The target is a Mor transcription activator domain-containing protein from Aurantiacibacter, possibly a single domain of it: MATPNSFREIADVIGEDNAVRLIEALPTYRERSGRCWSERALLYVPKRISPDHHLAKILGQELADKLAEGFGGEMLKPANARIARRIVRDKLIRRRADDGGASIPDLSRAFHLTERQIRNILRRREVVGHQF

The starting binder is a nanobody (VHH): QVKLEESGGGLVQAGRSLRLSCAASEHTSSLSIMGWFRQAPGKERESVAVISSSGSRISYADSVKGRFTISRDNAKKTLYLQMNSLKPEDTAVYYCAAQDDYNPFTFSWGQGTQVTVSS

Co-folded model of the target and the binder:
């Protein structure tokens, strides 16, 4: 399943850990696509973010200003926090297998997944950042 | 702190139209996103349509595209949903929701208005 653009775009600006924390705090709603549905967060980014804005309180003023610079006036619908965490987890698994030489049993133990789940993750290579 | 009151629900035959309104009151800050959500019996609440403060960003659920139109009048602090070509599967309680400009981490919700579409 393709990764929603909004999560990756947000993470490119504020980092993956901050993006997950932000998305976790946002209200969510059900969105239907065809016969399936998913839960998405909803975020409106103001063109300017004052220090008393809750985005500035959570991210700090510097990162909040970067969000406004990149997405000011936009309404974003990133994937929910569970999906965002899975994307980050799967990226780490692939990196450790590809760069670190970790075996499937090692990855299974480290990430608390079955070896079949690890094999499935490694078979489905995700393109991050530049796949567009 | 904002209070939201929906109106315009009711019983209507399939193929007909309804217009929902939502008045926002008792708030001291501006609102960023407003939207309509619905919950059918035995189902989870789902988004129907959302609109940004300027009106320049609108999103519809696939099931209502081309049939429903969301709009807002910021001077009157009122949100609207024009529902055309209603179907029995549109039957639900419809909720108005709004976000404070300064706090995107909570929604304020109205009490809901029942829309029932009969065959």
């Amino acid at each position: 399943m393709a990764t929603p653009n909004s999560f990756r775009e947000i993470a490119d600006v504020i980092g993956e850990d901050n993006a997950v924390r932000l998305i976790e705090a946002l209200p969510t709603y059900r969105e239907r696509s065809g016969r399936c549905w998913s839960e998405r967060a909803l975020l409106y980014v103001p063109k300017r973010i004052s220090p008393d804005h809750h985005l500035a309180k959570i991210l700090g003023q510097e990162l909040a200003d970067k969000l406004a610079e990149g997405f000011g006036g936009e309404m974003l619908k990133p994937a929910n926090a569970r999906i965002a965490r899975r994307i980050v987890r799967d990226k780490l698994i692939r990196r450790r297998a590809d760069d670190g030489g970790a075996s499937i049993p090692d990855l299974s133990r480290a990430f608390h997944l079955t070896e079949r789940q690890i094999r499935n993750i490694l078979r489905r290579r995700e393109v991050v950042g530049h796949q567009f | 702190q904002v209070k939201l009151e929906e109106s315009g629900g009711g019983l209507v035959q399939a193929g007909r139209s309804l217009r929902l309104s939502c008045a926002a009151s008792e708030h001291t800050s501006s609102l960023s996103i407003m939207g309509w959500f619905r919950q059918a019996p035995g189902k989870e609440r789902e988004s129907v349509a959302v609109i940004s403060s300027s009106g320049s960003r609108i999103s519809y659920a696939d099931s209502v595209k081309g049939r429903f139109t969301i709009s807002r009048d910021n001077a009157k602090k009122t949100l609207y949903l024009q529902m055309n070509s209603l179907k029995p599967e549109d039957t639900a309680v419809y909720y108005c929701a709004a976000q404070d400009d300064y706090n995107p981490f909570t929604f304020s919700w109205g009490q809901g208005t029942q829309v029932t579409v009969s065959s």

The site includes a largely hydrophobic stretch of the target's helices and loops (L22, A25, L26, P27, H53, H54, L55, I58) and a run of strands (Y29 to S33, L42 to Y44, M75). The nanobody's CDR3 loop covers the first region and reaches L42 and L43, while CDR1, CDR2 and part of the framework meet the strands. Numbering runs sequentially along each chain and follows no antibody scheme. All structures and binding outcomes here come from computer predictions, not from measurements.

## R57F

What happens when the binder's CDR2 takes R57F? Computed binding goes down sharply, and the starting design stays. R57 forms a salt bridge with the target's E74 and lies against M75. Phenylalanine could suit the methionine but has no charge to offer the glutamate. The variant cannot be placed reliably on the target, so the cause remains uncertain.

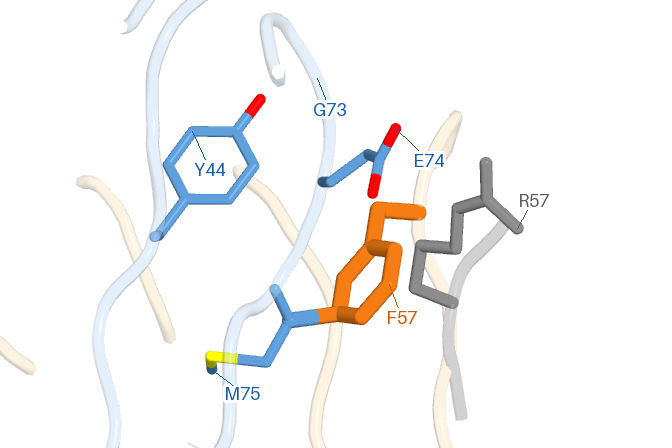
R57F near the target's Y44, G73, E74 and M75, with the old side chain gray, the new one orange and target residues blue. Throughout, dashed lines are the polar contacts of just the one model drawn; the text follows the consensus of the predictions, so the two can differ.

## I33Q and I58F

How does the binder fare with I33Q in CDR1 and I58F in CDR2? This pair brings computed binding far down and is dropped. The binder's I33 nestles among the target's L42, Y44 and M75, whereas its I58 only grazes M75. A polar glutamine seems a poor match for that greasy cluster, but with two substitutions and no dependable model of the complex, neither can be singled out.

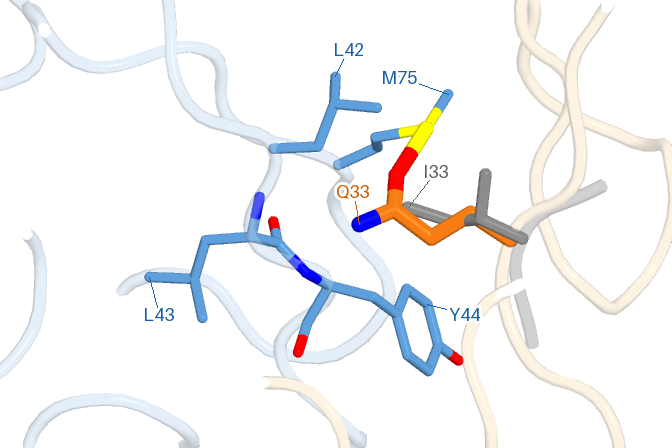
I33Q beside the target's L42, L43, Y44 and M75.

## I58W and F107H

What if the binder takes I58W together with F107H in CDR3? Again computed binding goes down steeply, and neither is kept. F107 rests on the target's P27 and L42, nonpolar partners that probably favor phenylalanine over the more polar histidine. Tryptophan also adds considerable bulk at the edge of the interface. The predicted arrangement is too uncertain to show which matters.

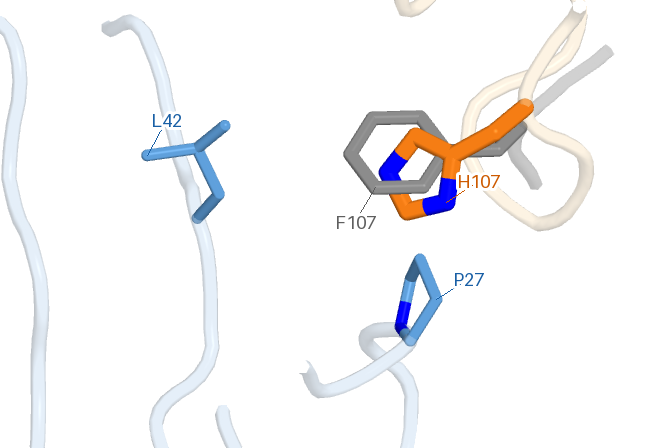
F107H next to the target's P27 and L42.

## S59A

What does S59A, the removal of one hydroxyl from CDR2, do? Computed binding goes down by a wide margin, so the serine stays. The binder's S59 hydrogen-bonds to the target's K77, which alanine's side chain cannot do. That loss may contribute, though no trustworthy structure emerges to confirm it.

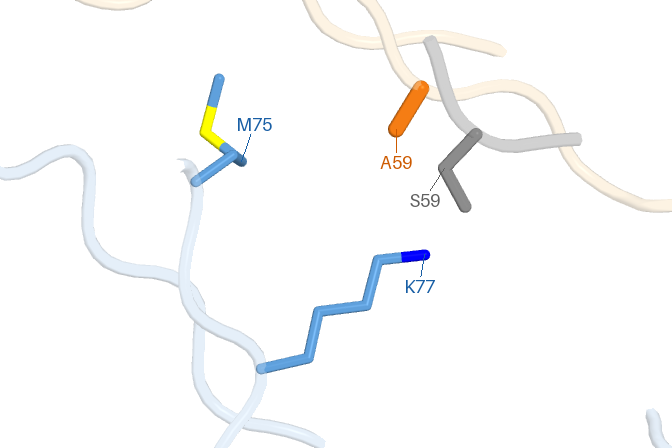
S59A near the target's M75 and K77.

## S52G and S59R

How do S52G and S59R work together in CDR2? They send computed binding down and are set aside. Glycine removes the side chain that touches the target's Y44 and may loosen the loop, while arginine brings a positive charge toward the target's K77. Either could hurt, and the variant's position on the target is unresolved.

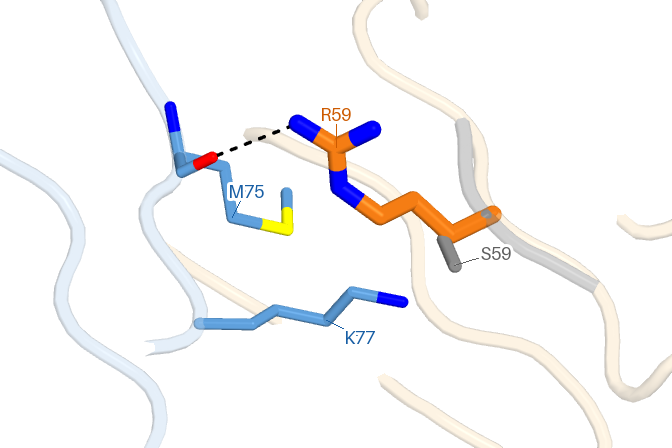
S59R with the target's M75 and K77.

## F105L

What follows from F105L in CDR3? Computed binding goes down, and phenylalanine is retained. The binder's F105 sits in a pocket lined by the target's L22, A25, L26, H54 and I58. Leucine is also hydrophobic, but it is smaller and lacks a flat ring, so it may fill the space less well. No reliable placement is available to check this.

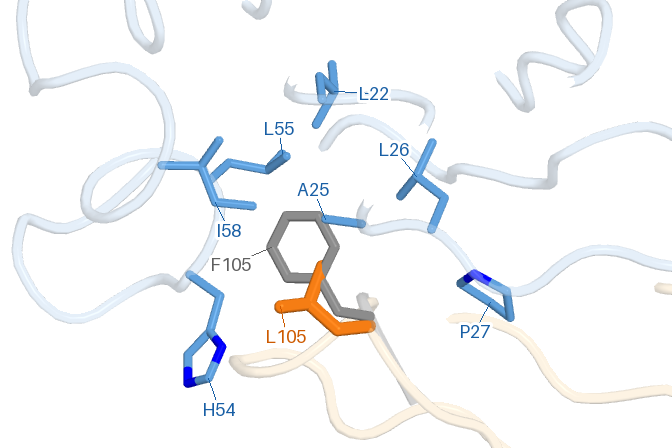
F105L among the target's L22, A25, L26, P27, H54, L55 and I58.

## S53K and F105R

And if the binder takes two positive charges, through S53K and F105R? The result is a large move down in computed binding, and the pair is discarded. S53 in CDR2 merely brushes the target's Y44, whereas F105 occupies the hydrophobic pocket. Burying arginine there would probably be costly, though the complex is poorly defined and the lysine may share the blame.

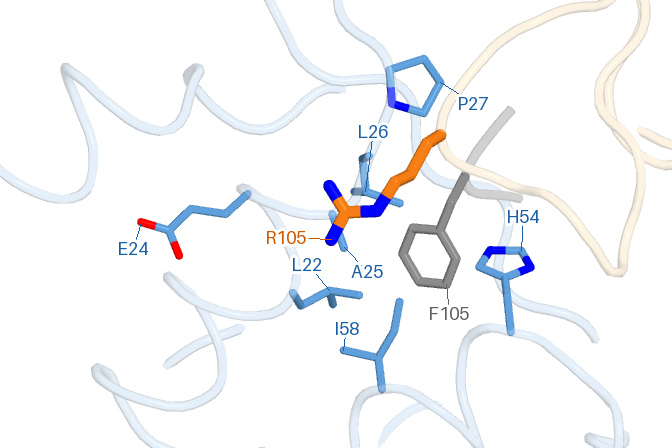
F105R amid the target's L22, E24, A25, L26, P27, H54 and I58.

## F107I

How does the binder respond to F107I? Computed binding goes down, leaving the starting sequence as the best design so far. Isoleucine still meets the target's P27 but no longer reaches L42. Elsewhere, the binder's R57 gains a hydrogen bond to the backbone of the target's G73, without making up the difference. A broad ring seems to cover this patch better than a short, branched chain.

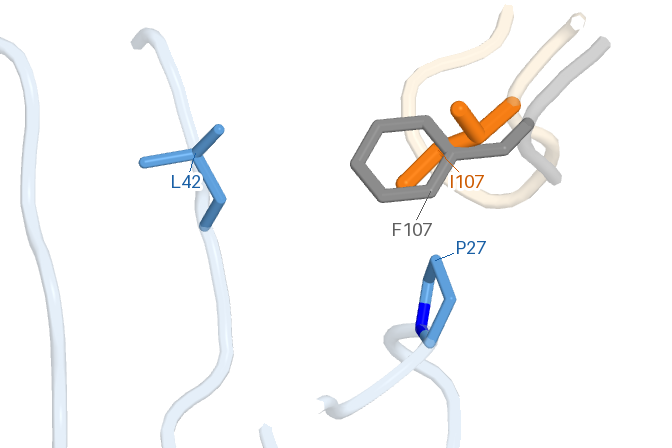
F107I alongside the target's P27 and L42.

## S32A

What comes of S32A in CDR1? Computed binding goes up, and this variant becomes the best design so far. The binder's residue 32 leans against the target's Y44 both before and after, so the contacts alone do not explain the gain. A methyl group may simply sit more comfortably than a hydroxyl beside the aromatic ring.

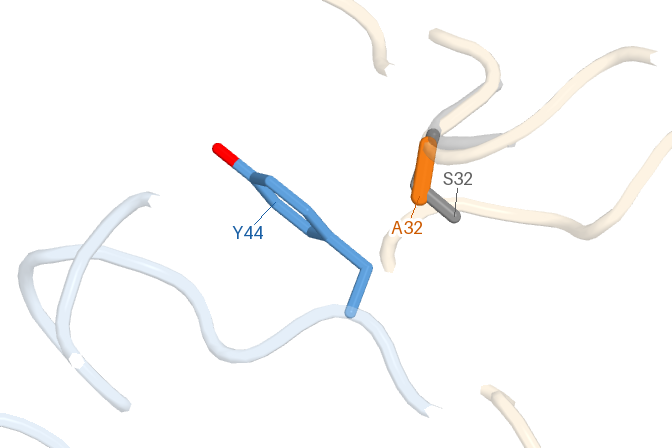
S32A beside the target's Y44.

## R57F on the A32 background

With A32 carried forward, what does R57F do? It takes computed binding down and is not adopted. On this background the binder's R57 touches the target's M75 without the E74 salt bridge, and F57 keeps that contact. The losses lie elsewhere: the binder's I33 leaves the target's L42, V50 leaves M75, and S47 gives up a hydrogen bond to the backbone of R30. The ring may be unsettling the surrounding fit.

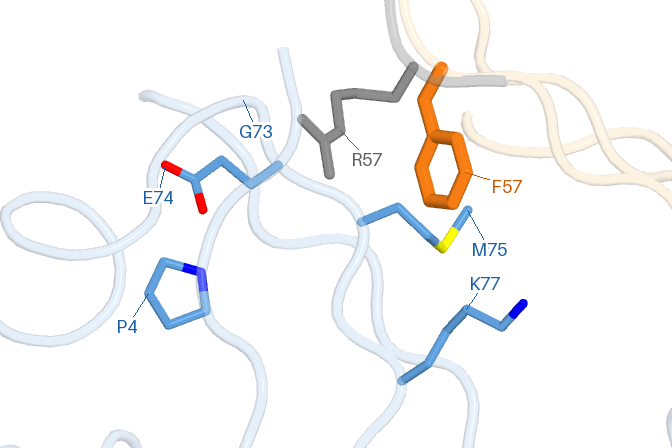
R57F near the target's P4, G73, E74, M75 and K77.

## R57F and Y102E

What if R57F is paired with Y102E in CDR3? Computed binding ends up down against the best design so far, which stands. F57 again touches the target's M75. E102 preserves the backbone hydrogen bond with the target's H54 but loses the tyrosine's contacts with D52 and H53, and it brings a negative charge toward that aspartate. The binder's S52 also parts from the target's Y44. Since R57F alone is unfavorable here, the glutamate's share is unclear.

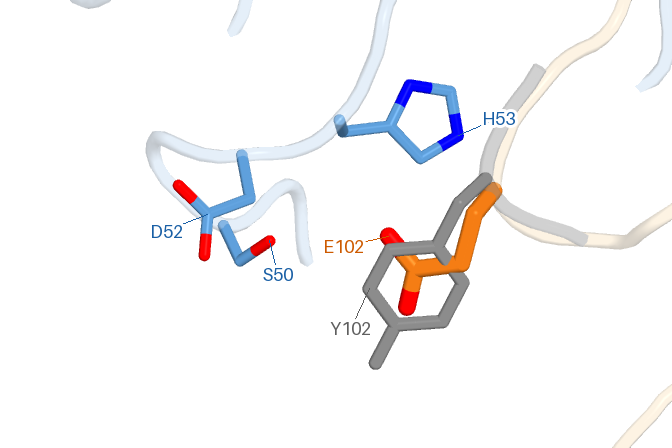
Y102E by the target's S50, D52 and H53.

## N103H

How does N103H play out in CDR3? Computed binding goes down heavily, so asparagine remains. The binder's N103 lies against the target's H54 and hydrogen-bonds to it in the starting design. A bulkier histidine may crowd that residue or distort the loop, but the variant yields no credible docked structure to examine.

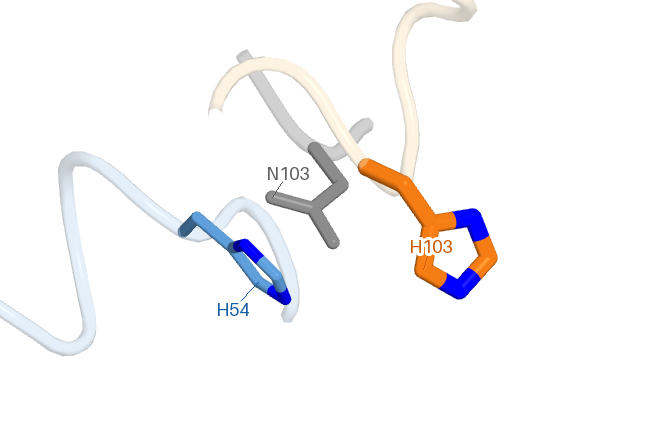
N103H next to the target's H54.

## F107W

What is the effect of F107W? Computed binding stays about level, and the best design so far keeps its phenylalanine. Tryptophan touches the same target residues, P27 and L42. The patch apparently has room for a larger ring, without rewarding it in this setting.

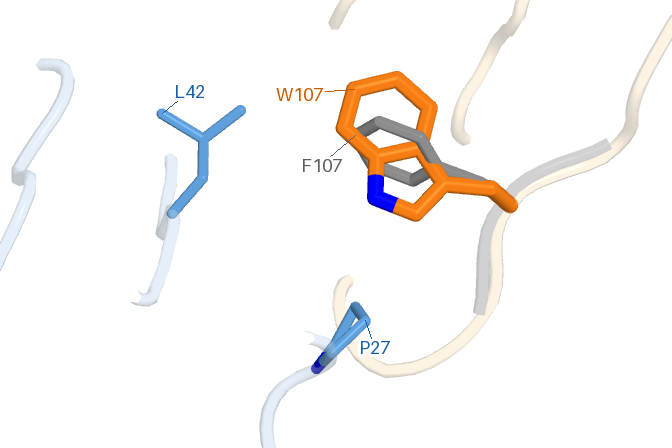
F107W with the target's P27 and L42.

## R57F and F107W

What happens when R57F and F107W enter together? Computed binding goes up substantially, and both are kept. The binder's F57 now touches the target's L42 and K77 as well as M75, while W107 holds P27 and releases L42. The binder's V50 switches from M75 to L42, and I33 and S52 both lose Y44.

On the same background, R57F alone lowers computed binding and F107W alone leaves it level, so the gain belongs to the pair. Together they may allow a shifted fit in which CDR2 covers the target's L42 more fully.

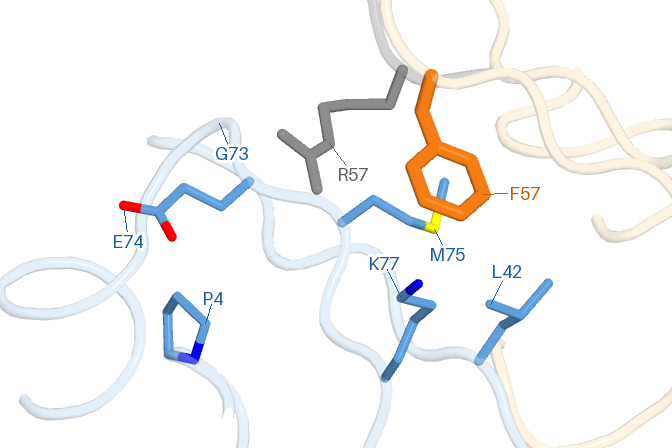
R57F among the target's P4, L42, G73, E74, M75 and K77.

## P104L and F105Y

Building on that design, how do P104L and F105Y fare in CDR3? Computed binding goes a long way down, and both are rejected. The binder's P104 fits against the target's L43, H53 and L55, and F105 fills the neighboring pocket, here touching L55 too. Leucine gives up proline's rigidity, while tyrosine adds a hydroxyl in mostly nonpolar surroundings. Both are plausible costs, and the uncertain model cannot separate them.

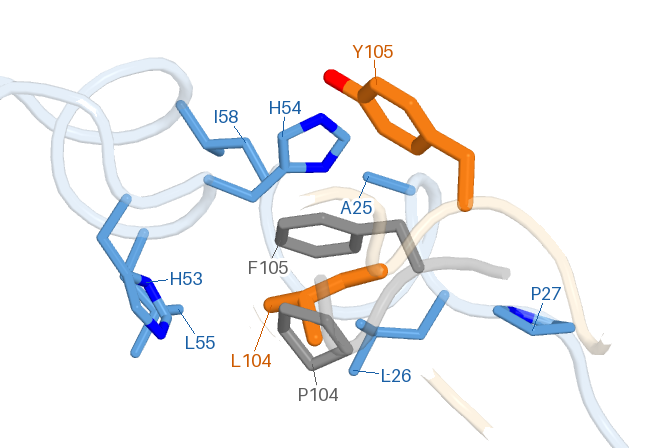
P104L and F105Y near the target's A25, L26, P27, H53, H54, L55 and I58.

## What the target asks of a binder

The best design overall carries S32A, R57F and F107W: QVKLEESGGGLVQAGRSLRLSCAASEHTSSLAIMGWFRQAPGKERESVAVISSSGSFISYADSVKGRFTISRDNAKKTLYLQMNSLKPEDTAVYYCAAQDDYNPFTWSWGQGTQVTVSS

Its computed binding is far above that of the start, and its predicted interface is moderately confident.

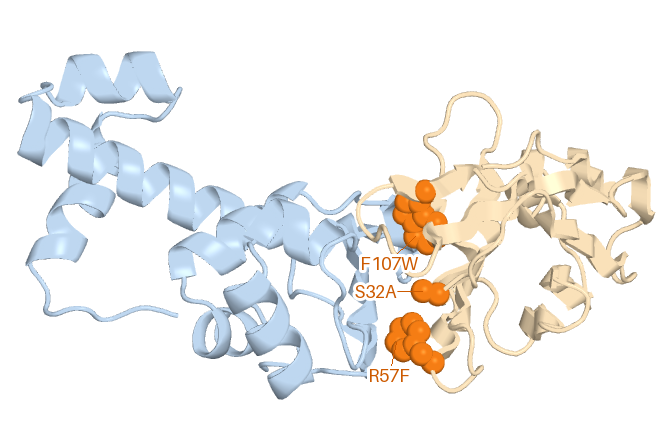
The whole final complex, with the target pale blue, the binder pale orange and the side chains that differ from the start as orange spheres.

The predictions favor keeping the core of CDR3: phenylalanine at 105 for the target's hydrophobic pocket, proline at 104, and compact asparagine at 103 against H54. The backbones of the binder's D101 and Y102 add hydrogen bonds to the target's H53 and H54.

Around the target's L42 and M75, they favor hydrophobic side chains at binder positions 33, 50 and 57, with F57 helping only when W107 accompanies it. Position 107 suits a large aromatic ring against the target's P27, and position 32 a small nonpolar residue against Y44. In the framework, F37, E44, E46, S47 and D62 meet the target's strand from Y29 to S33, though none was varied.

The predictions argue against shrinking the rings at binder positions 105 and 107, putting histidine at 103, or replacing S59, although its bond to the target's K77 is absent from the final model. Polar or charged side chains at 33, 105 and 107 also look best avoided, with the caution that each was tried only alongside another substitution.